The target was a bacterial dUTP diphosphatase.

Target sequence: MKTRGFEVVSMYGTAGIYLPERKTGASTGYDFAAAESVEIAPGEGALVPTGVKAYMQPDEVLLIYIRSSTALKKHLMLLNSVGVIDADYYGNAENEGHIYIPLYNYGKKPVCIAVGERIAQGIFTHYLTVDGDTAGRGGKRTGGFGSTGNL

Starting nanobody binder, numbered sequentially along its chain: EVQLVESGGGVVQPGGSLRLSCAASGFTLKDYPMYWYRQAAGIERELIASIINSDTTNYVDSVKGRFTISRDNSENTMYLQMNSLRAEDTGLYYCARAEFDYDIMRPTVDYWGQGTLVTVSS

Folding the sequences together gives this model.
């Protein structure tokens, strides 16, 4: 039975994708590596593919954080501060649950991310719900066009 | 207002080539993640190729080396060059625009084309 873990998405097959690992036995975060070389111009963002999908229990979430070396040395940050990966993303019909890291270059020089470079870390945790939670009953986002979108 | 229109599908023999086009209107194609999907009869759509950022491309293993995704920003058009076609490539091919939804940390397709049919038969 699968409890929680990482798998390579089919678009990356056997391309030598490194699955996220913890750096030491005491460290909490799993390091995510770039699956492609990506260049990010100053003041621009990019979606860095990882080649990885994650499975977990329905009451768990994977939180994605920037690595401090990436933030400080390369002048990169997550566009959304913390990535929230829901359990229902794994195996989704549109892209299999492929995890992308949205990075922004706040520096003044172009930044190159190499294949295999570790750029983010992830932590699995439980999440809690409020009394009378109805999200599971509706099955999808409410409010239609624009309520949860980019505008 | 936003539209994606596929063209270039047809009937071709195994080993042949086709070039699919996806003409975009109502938005600037280079600013969005763009995908090609295909759907064989009785099967769910599958993502087969993507182009993100300016030129980061990726392909499912079954089409790697045979298919090439590209875009022409001056024509606001995306292409799928399909070479060495096989019978299993038969299906309806869709282009799709996605936008990264930072609230749920995933790319989400927000517009689909109508599809163009590719039939590979001897």
């Amino acid at each position: 039975m699968k409890t929680r873990g990482f798998e390579v998405v089919s678009m990356y097959g056997t391309a030598g994708i490194y699955l996220p690992e913890r750096k030491t036995g005491a460290s909490t975060g799993y390091d995510f590596a770039a699956a492609e070389s990506v260049e990010i111009a100053p003041g621009e963002g990019a979606l860095v593919p990882t080649g990885v999908k994650a499975y977990m229990q329905p009451d768990e979430v994977l939180l994605i954080y920037i690595r401090s070396s990436t933030a400080l040395k390369k002048h990169l940050m997550l566009l959304n501060s913390v990535g929230v990966i829901d359990a229902d993303y794994y195996g989704n019909a549109e892209n299999e649950g492929h995890i992308y890291i949205p990075l922004y270059n706040y520096g003044k020089k172009p930044v190159c991310i190499a294949v295999g470079e570790r750029i983010a870390q992830g932590i699995f945790t439980h999440y809690l719900t409020v009394d009378g939670d109805t999200a599971g009953r509706g099955g999808k986002r409410t409010g239609g066009f624009g309520s949860t979108g980019n505008l | 207002e936003v539209q994606l229109v596929e063209s270039g599908g047809g009937v071709v023999q195994p080993g042949g080539s086709l070039r699919l086009s996806c003409a975009a209107s109502g938005f600037t194609l280079k600013d969005y993640p763009m995908y090609w999907y295909r759907q064989a009869a009785g099967i769910e759509r599958e993502l087969i190729a993507s182009i993100i950022n300016s030129d980061t491309t990726n392909y499912v293993d079954s089409v790697k080396g045979r298919f090439t995704i590209s875009r022409d920003n001056s024509e606001n058009t995306m292409y799928l060059q399909m070479n060495s076609l096989r019978a299993e490539d038969t299906g309806l091919y869709y282009c799709a625009r996605a936008e990264f939804d930072y609230d749920i940390m995933r790319p989400t397709v927000d517009y689909w084309g109508q599809g163009t049919l590719v039939t590979v038969s001897s």

All structures and binding outcomes described here were computed, not measured.

The first candidate changed the binder's aspartate 101 to threonine, in CDR3, and was predicted to bind far more weakly than the start. Asp101 had no stable contact with the target, yet with threonine the binder could not be placed reliably. Direct contacts did not explain the loss.

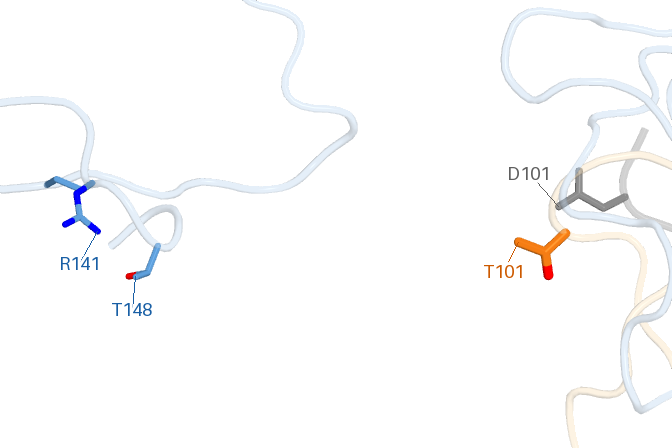
Aspartate 101 to threonine near target Arg141 and Thr148, with the old side chain gray, the new one orange and target residues blue. In every panel, a dashed line is a polar contact in that particular model; the description keeps to bonds found in a majority of the models.

Changing isoleucine 52 to methionine, in CDR2, underperformed in silico against the start, still the running best. Ile52 had rested against target Leu47, Pro49 and Tyr100, whereas the candidate had no dependable pose. This hydrophobic patch may prefer the shape of isoleucine to a longer, more flexible chain.

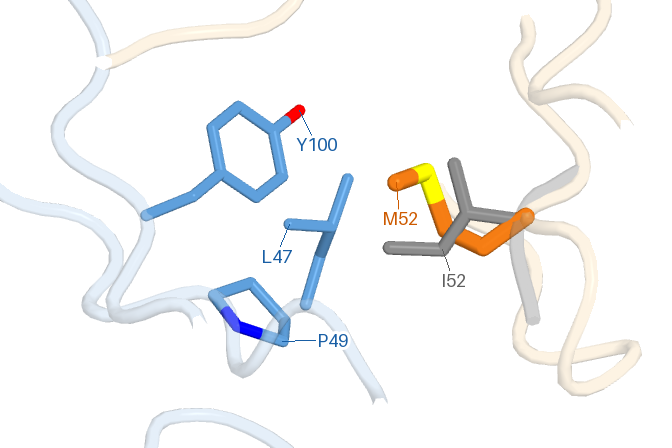
Isoleucine 52 to methionine, laid onto the earlier design's pose, with target Leu47, Pro49 and Tyr100.

With aspartate 101 to leucine, the binder was predicted to bind much more weakly. Its placement became uncertain, although there was no steady contact to lose. Since neither a small polar residue nor a hydrophobic one substituted for it, the aspartate's carboxylate may help organize CDR3.

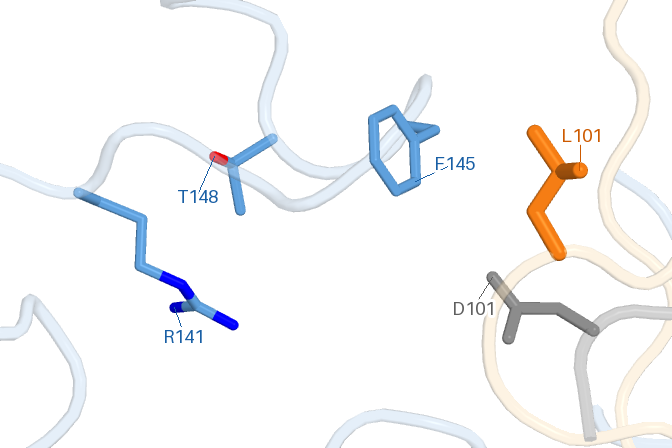
Aspartate 101 to leucine, with target Arg141, Phe145 and Thr148.

The CDR3 replacement of tyrosine 102 to phenylalanine underperformed in silico. Tyr102 had lain against target Leu79, Asn80 and Pro102, its backbone hydrogen-bonded to Asn80. Phenylalanine lacks only the hydroxyl, but no trustworthy pose emerged to show why that mattered.

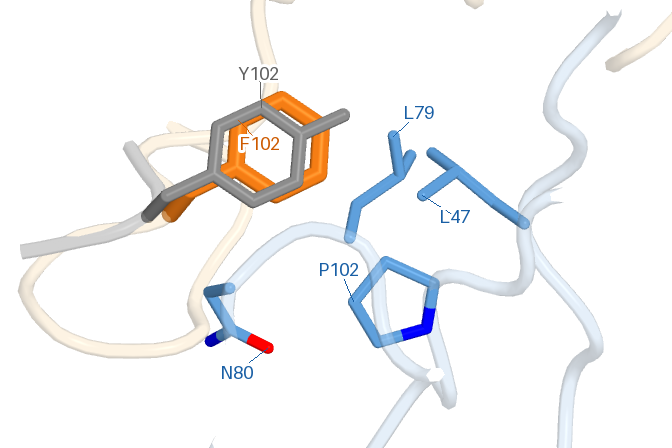
Tyrosine 102 to phenylalanine, with target Leu47, Leu79, Asn80 and Pro102.

Glutamate 99 to serine, also in CDR3, left predicted binding essentially unchanged. Neither residue engaged the target steadily, which suggested that this charge contributed little. The replacement was not kept.

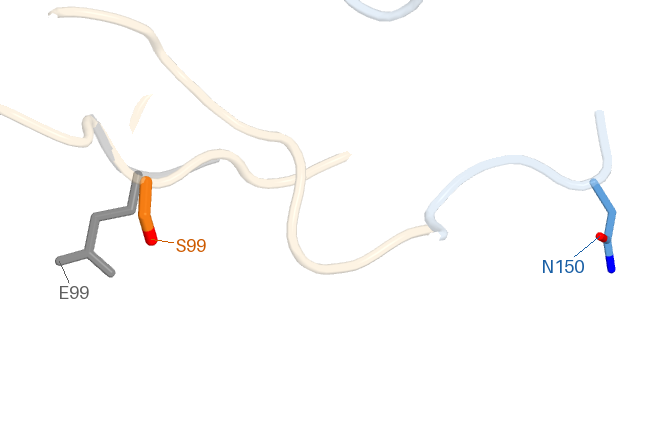
Glutamate 99 to serine, with target Asn150.

A candidate carrying threonine 108 to serine, further along CDR3, was predicted to bind more weakly than the start. Threonine had only grazed target Glu94, while serine hydrogen-bonded to it, and binder Asp101 gained contact with target Phe145. These gains did not account for the result; perhaps threonine's methyl branch steadied the loop.

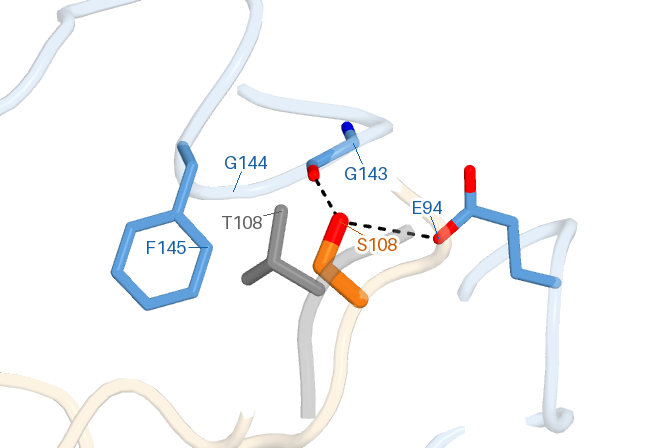
Threonine 108 to serine, with target Glu94, Gly143, Gly144 and Phe145.

In CDR2, asparagine 53 to histidine underperformed severely in silico. Asn53 had sat against target Ala46 and hydrogen-bonded to the backbone of target Leu47. The candidate had no reliable binding geometry, possibly because a bulkier ring could not reproduce the amide's close approach to that strand.

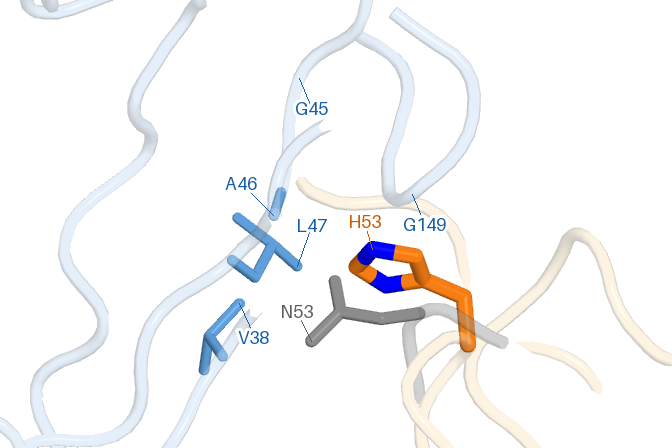
Asparagine 53 to histidine, with target Val38, Gly45, Ala46 and Leu47.

Changing the binder's phenylalanine 100 to threonine gave a candidate predicted to bind far more weakly. This CDR3 ring had covered target Leu47, Tyr100 and Pro102, and without it the complex could not be modelled with confidence. Threonine was probably too small and polar for that surface.

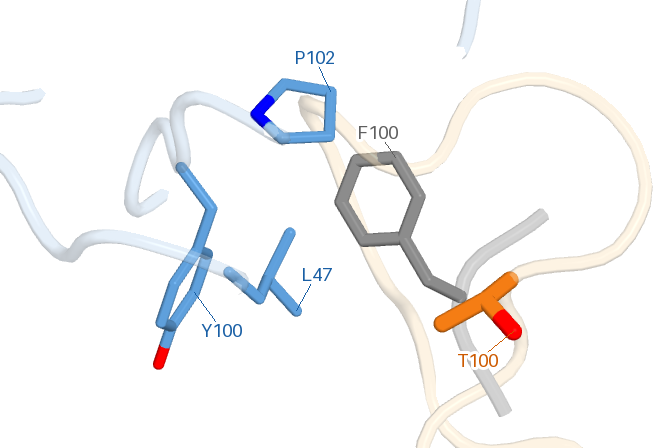
Phenylalanine 100 to threonine, with target Leu47, Tyr100 and Pro102.

Serine 54 to arginine, in CDR2, outperformed the start in silico. Serine had made no lasting contact, while arginine just reached target Glu39 and Ala41. Such light contact explained little, though a long, positive side chain plausibly suited the acidic residues nearby. This candidate became the running best.

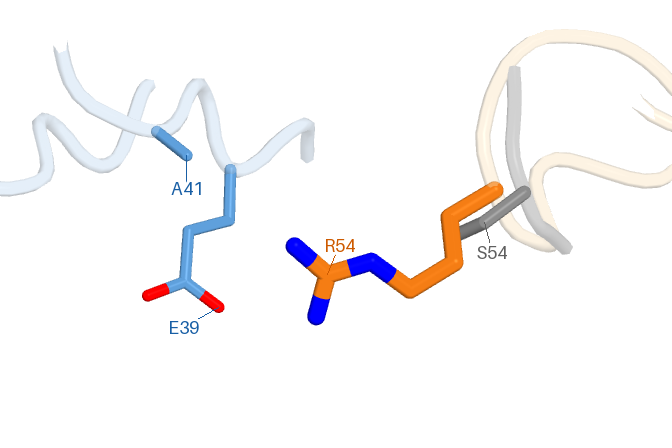
Serine 54 to arginine, with target Glu39 and Ala41.

On the design carrying Arg54, tyrosine 102 to phenylalanine was predicted to bind more weakly. The residue kept its contacts with target Leu79, Asn80 and Pro102, including the backbone hydrogen bond, and Arg54 gained a salt bridge to target Glu44. However, binder Leu47 lost contact with target Asn95, as did binder Thr108 with target Gly144. The hydroxyl may therefore have influenced how the whole binder sat.

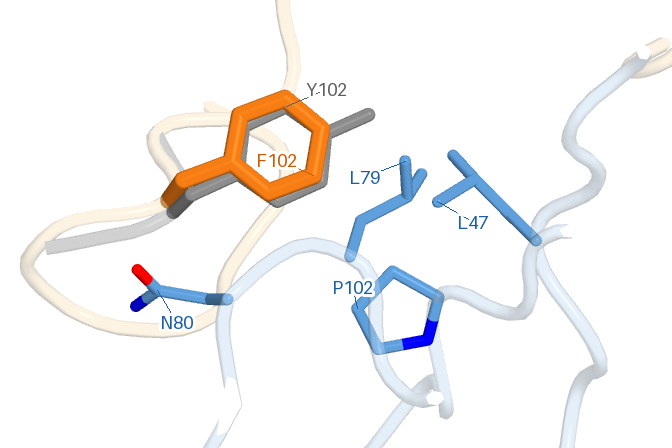
Tyrosine 102 to phenylalanine, shown beside target Leu47, Leu79, Asn80 and Pro102.

Trimming serine 50 to glycine, in CDR2, underperformed the running best in silico. A faint contact with target Met11 vanished, although binder Val60 now met that residue. Binder Leu47 and Thr108 again parted from target Asn95 and Gly144, respectively, suggesting that a more flexible backbone had shifted the fit.

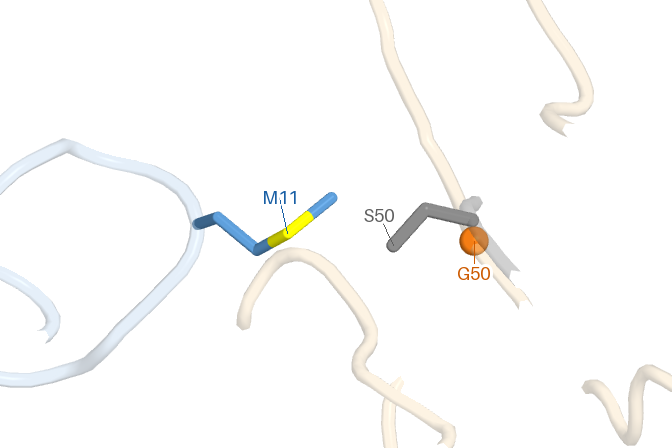
Serine 50 to glycine, with target Met11.

The candidate with isoleucine 52 to leucine was predicted to bind much more weakly. In the running best, Ile52 touched target Leu47 and Tyr100; its isomer yielded no credible pose. Together with the methionine result, this implied that hydrophobicity was insufficient and that branching close to the backbone mattered.

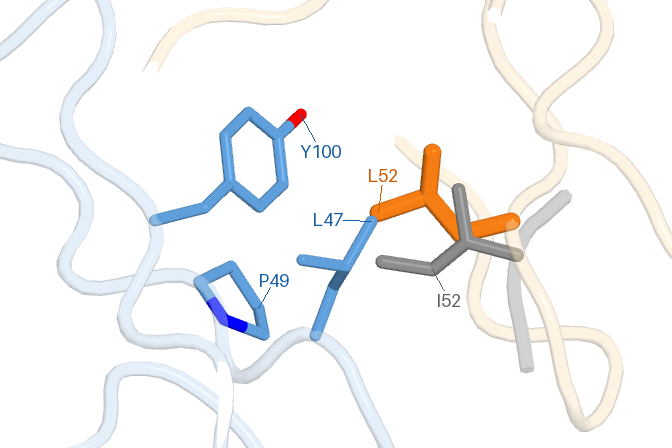
Isoleucine 52 to leucine, with target Leu47, Pro49 and Tyr100.

Threonine 56 to isoleucine, another CDR2 replacement, underperformed in silico. Isoleucine retained the contact with target Glu36 and added target Val38, but binder Ile52 lost its contact with target Leu47. The extra bulk may have disturbed more useful packing nearby.

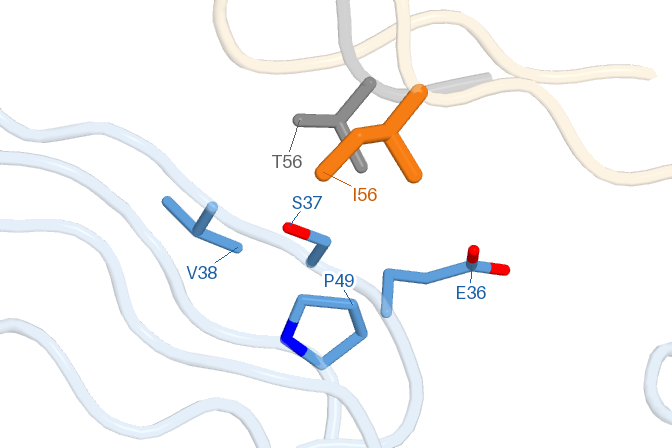
Threonine 56 to isoleucine, with target Glu36, Ser37, Val38 and Pro49.

After a change of proline 33 to leucine, in CDR1, the binder was predicted to bind more tightly. Proline had scarcely reached target Leu47, whereas leucine settled against it, probably burying more of that hydrophobic side chain. Leu33 joined Arg54 in the running best.

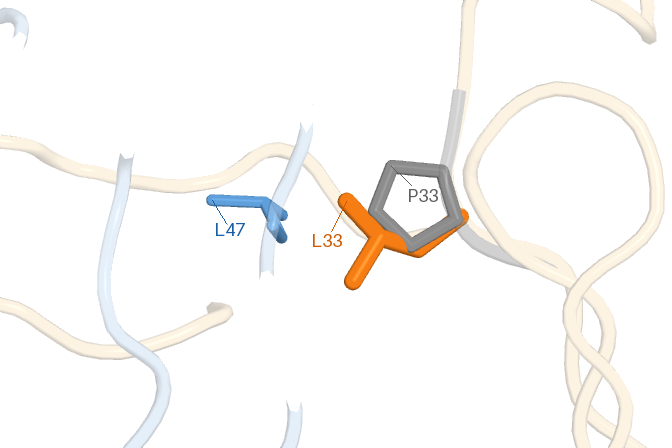
Proline 33 to leucine, with target Leu47.

Taking that leucine 33 to glycine underperformed in silico. With no side chain, the position lost its hold on target Leu47. Glycine, proline and leucine together supported the inference that this site rewarded enough nonpolar reach to meet the target.

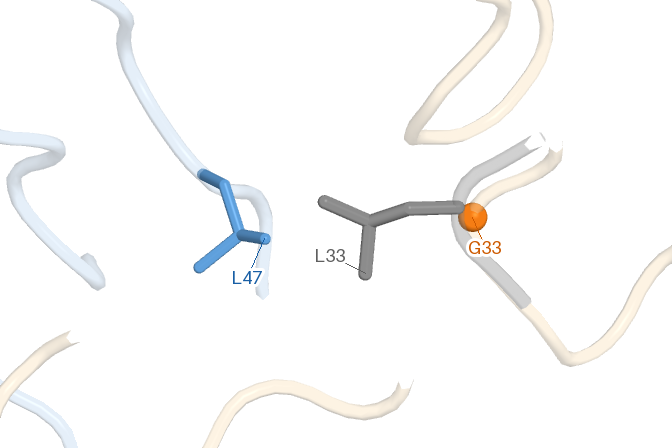
Leucine 33 to glycine, with target Leu47.

Aspartate 101 to isoleucine produced a candidate predicted to bind far more weakly. In the running best, Asp101 leaned on target Phe145, but isoleucine found no steady partner. Binder Leu33 moved from target Leu47 to Tyr100, while binder Ile52 and Phe100 both lost that tyrosine. New contacts from binder Ile104 to target Pro102 and binder Met105 to target Leu78 evidently did not compensate. All three replacements of Asp101 fitted a role in holding CDR3 in shape.

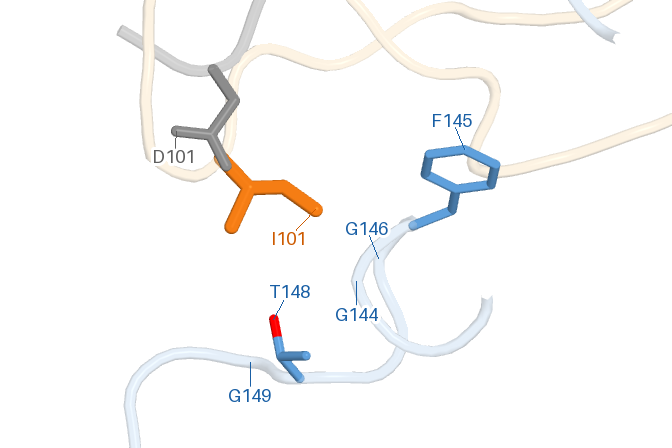
Aspartate 101 to isoleucine, with target Gly144, Phe145, Gly146 and Thr148.

In CDR2, asparagine 58 to leucine outperformed the running best in silico. Asparagine had touched target Met11 and Tyr12 and hydrogen-bonded to target Tyr12 and Glu36. Leucine instead nestled against target Glu36, Pro49 and Tyr100. Binder Thr56 lost its contact with Glu36, while binder Asp61 gained a hydrogen bond between its backbone and that of target Met11. Fuller coverage of the hydrophobic patch may have outweighed the lost polar bonds, and Leu58 was carried forward.

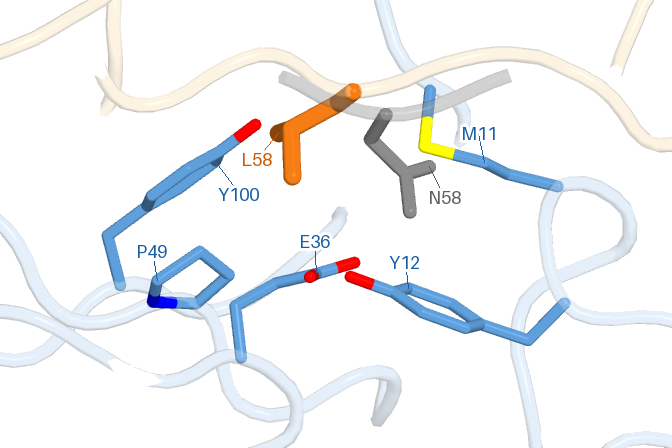
Asparagine 58 to leucine, with target Met11, Tyr12, Glu36, Pro49 and Tyr100.

With arginine 106 to serine, in CDR3, the binder was predicted to bind much more weakly. Serine preserved the contact with target Tyr89 but lost the salt bridge to target Asp88. Arginine's charge and length appeared important at this acidic site.

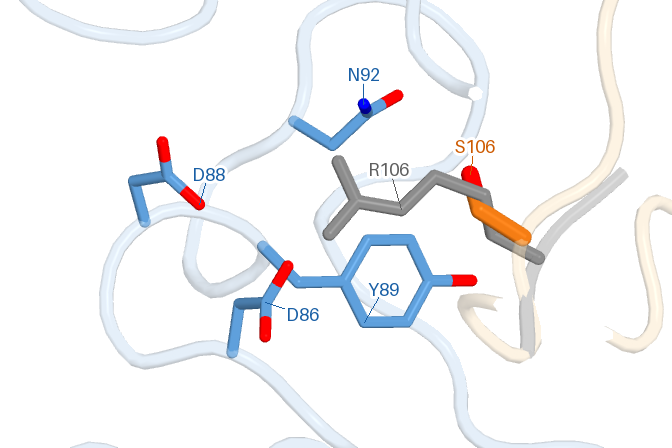
Arginine 106 to serine, with target Asp86, Asp88, Tyr89 and Asn92.

The best design overall combined proline 33 to leucine, serine 54 to arginine and asparagine 58 to leucine. It was predicted to bind far more tightly than the start, with a confidently modelled interface.

Final sequence: EVQLVESGGGVVQPGGSLRLSCAASGFTLKDYLMYWYRQAAGIERELIASIINRDTTLYVDSVKGRFTISRDNSENTMYLQMNSLRAEDTGLYYCARAEFDYDIMRPTVDYWGQGTLVTVSS

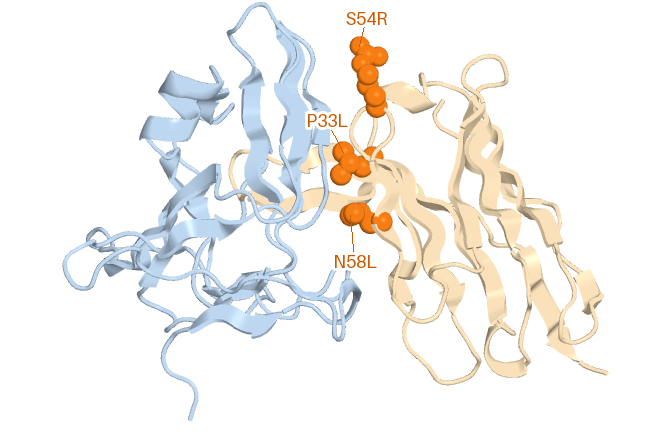
The whole final complex, with the target pale blue, the binder pale orange and the side chains that differ from the start as orange spheres.

The predictions favored a binder that covered target Leu47, Pro49, Tyr100 and Pro102 with well-fitted hydrophobic side chains: leucines at binder positions 33 and 58, isoleucine at 52 and phenylalanine at 100. Beside these, tyrosine was preferred at binder position 102, against target Leu79 and Asn80. Binder Met105 and Pro107 added nonpolar contacts, and binder Tyr37 and Val109 hydrogen-bonded to target Glu94, although none of these four was varied.

Around that core, the predictions favored a compact amide at binder position 53 to meet the target backbone, and arginines at 54 and 106, which paired with target Glu44 and Asp88 in the final model. They also favored keeping binder Asp101, Ser50 and Thr108 despite their sparse contacts. They disfavored shrinking binder residues 33, 100 or 106, adding bulk at 53 or 56, and even conservative replacements at 52 and 102.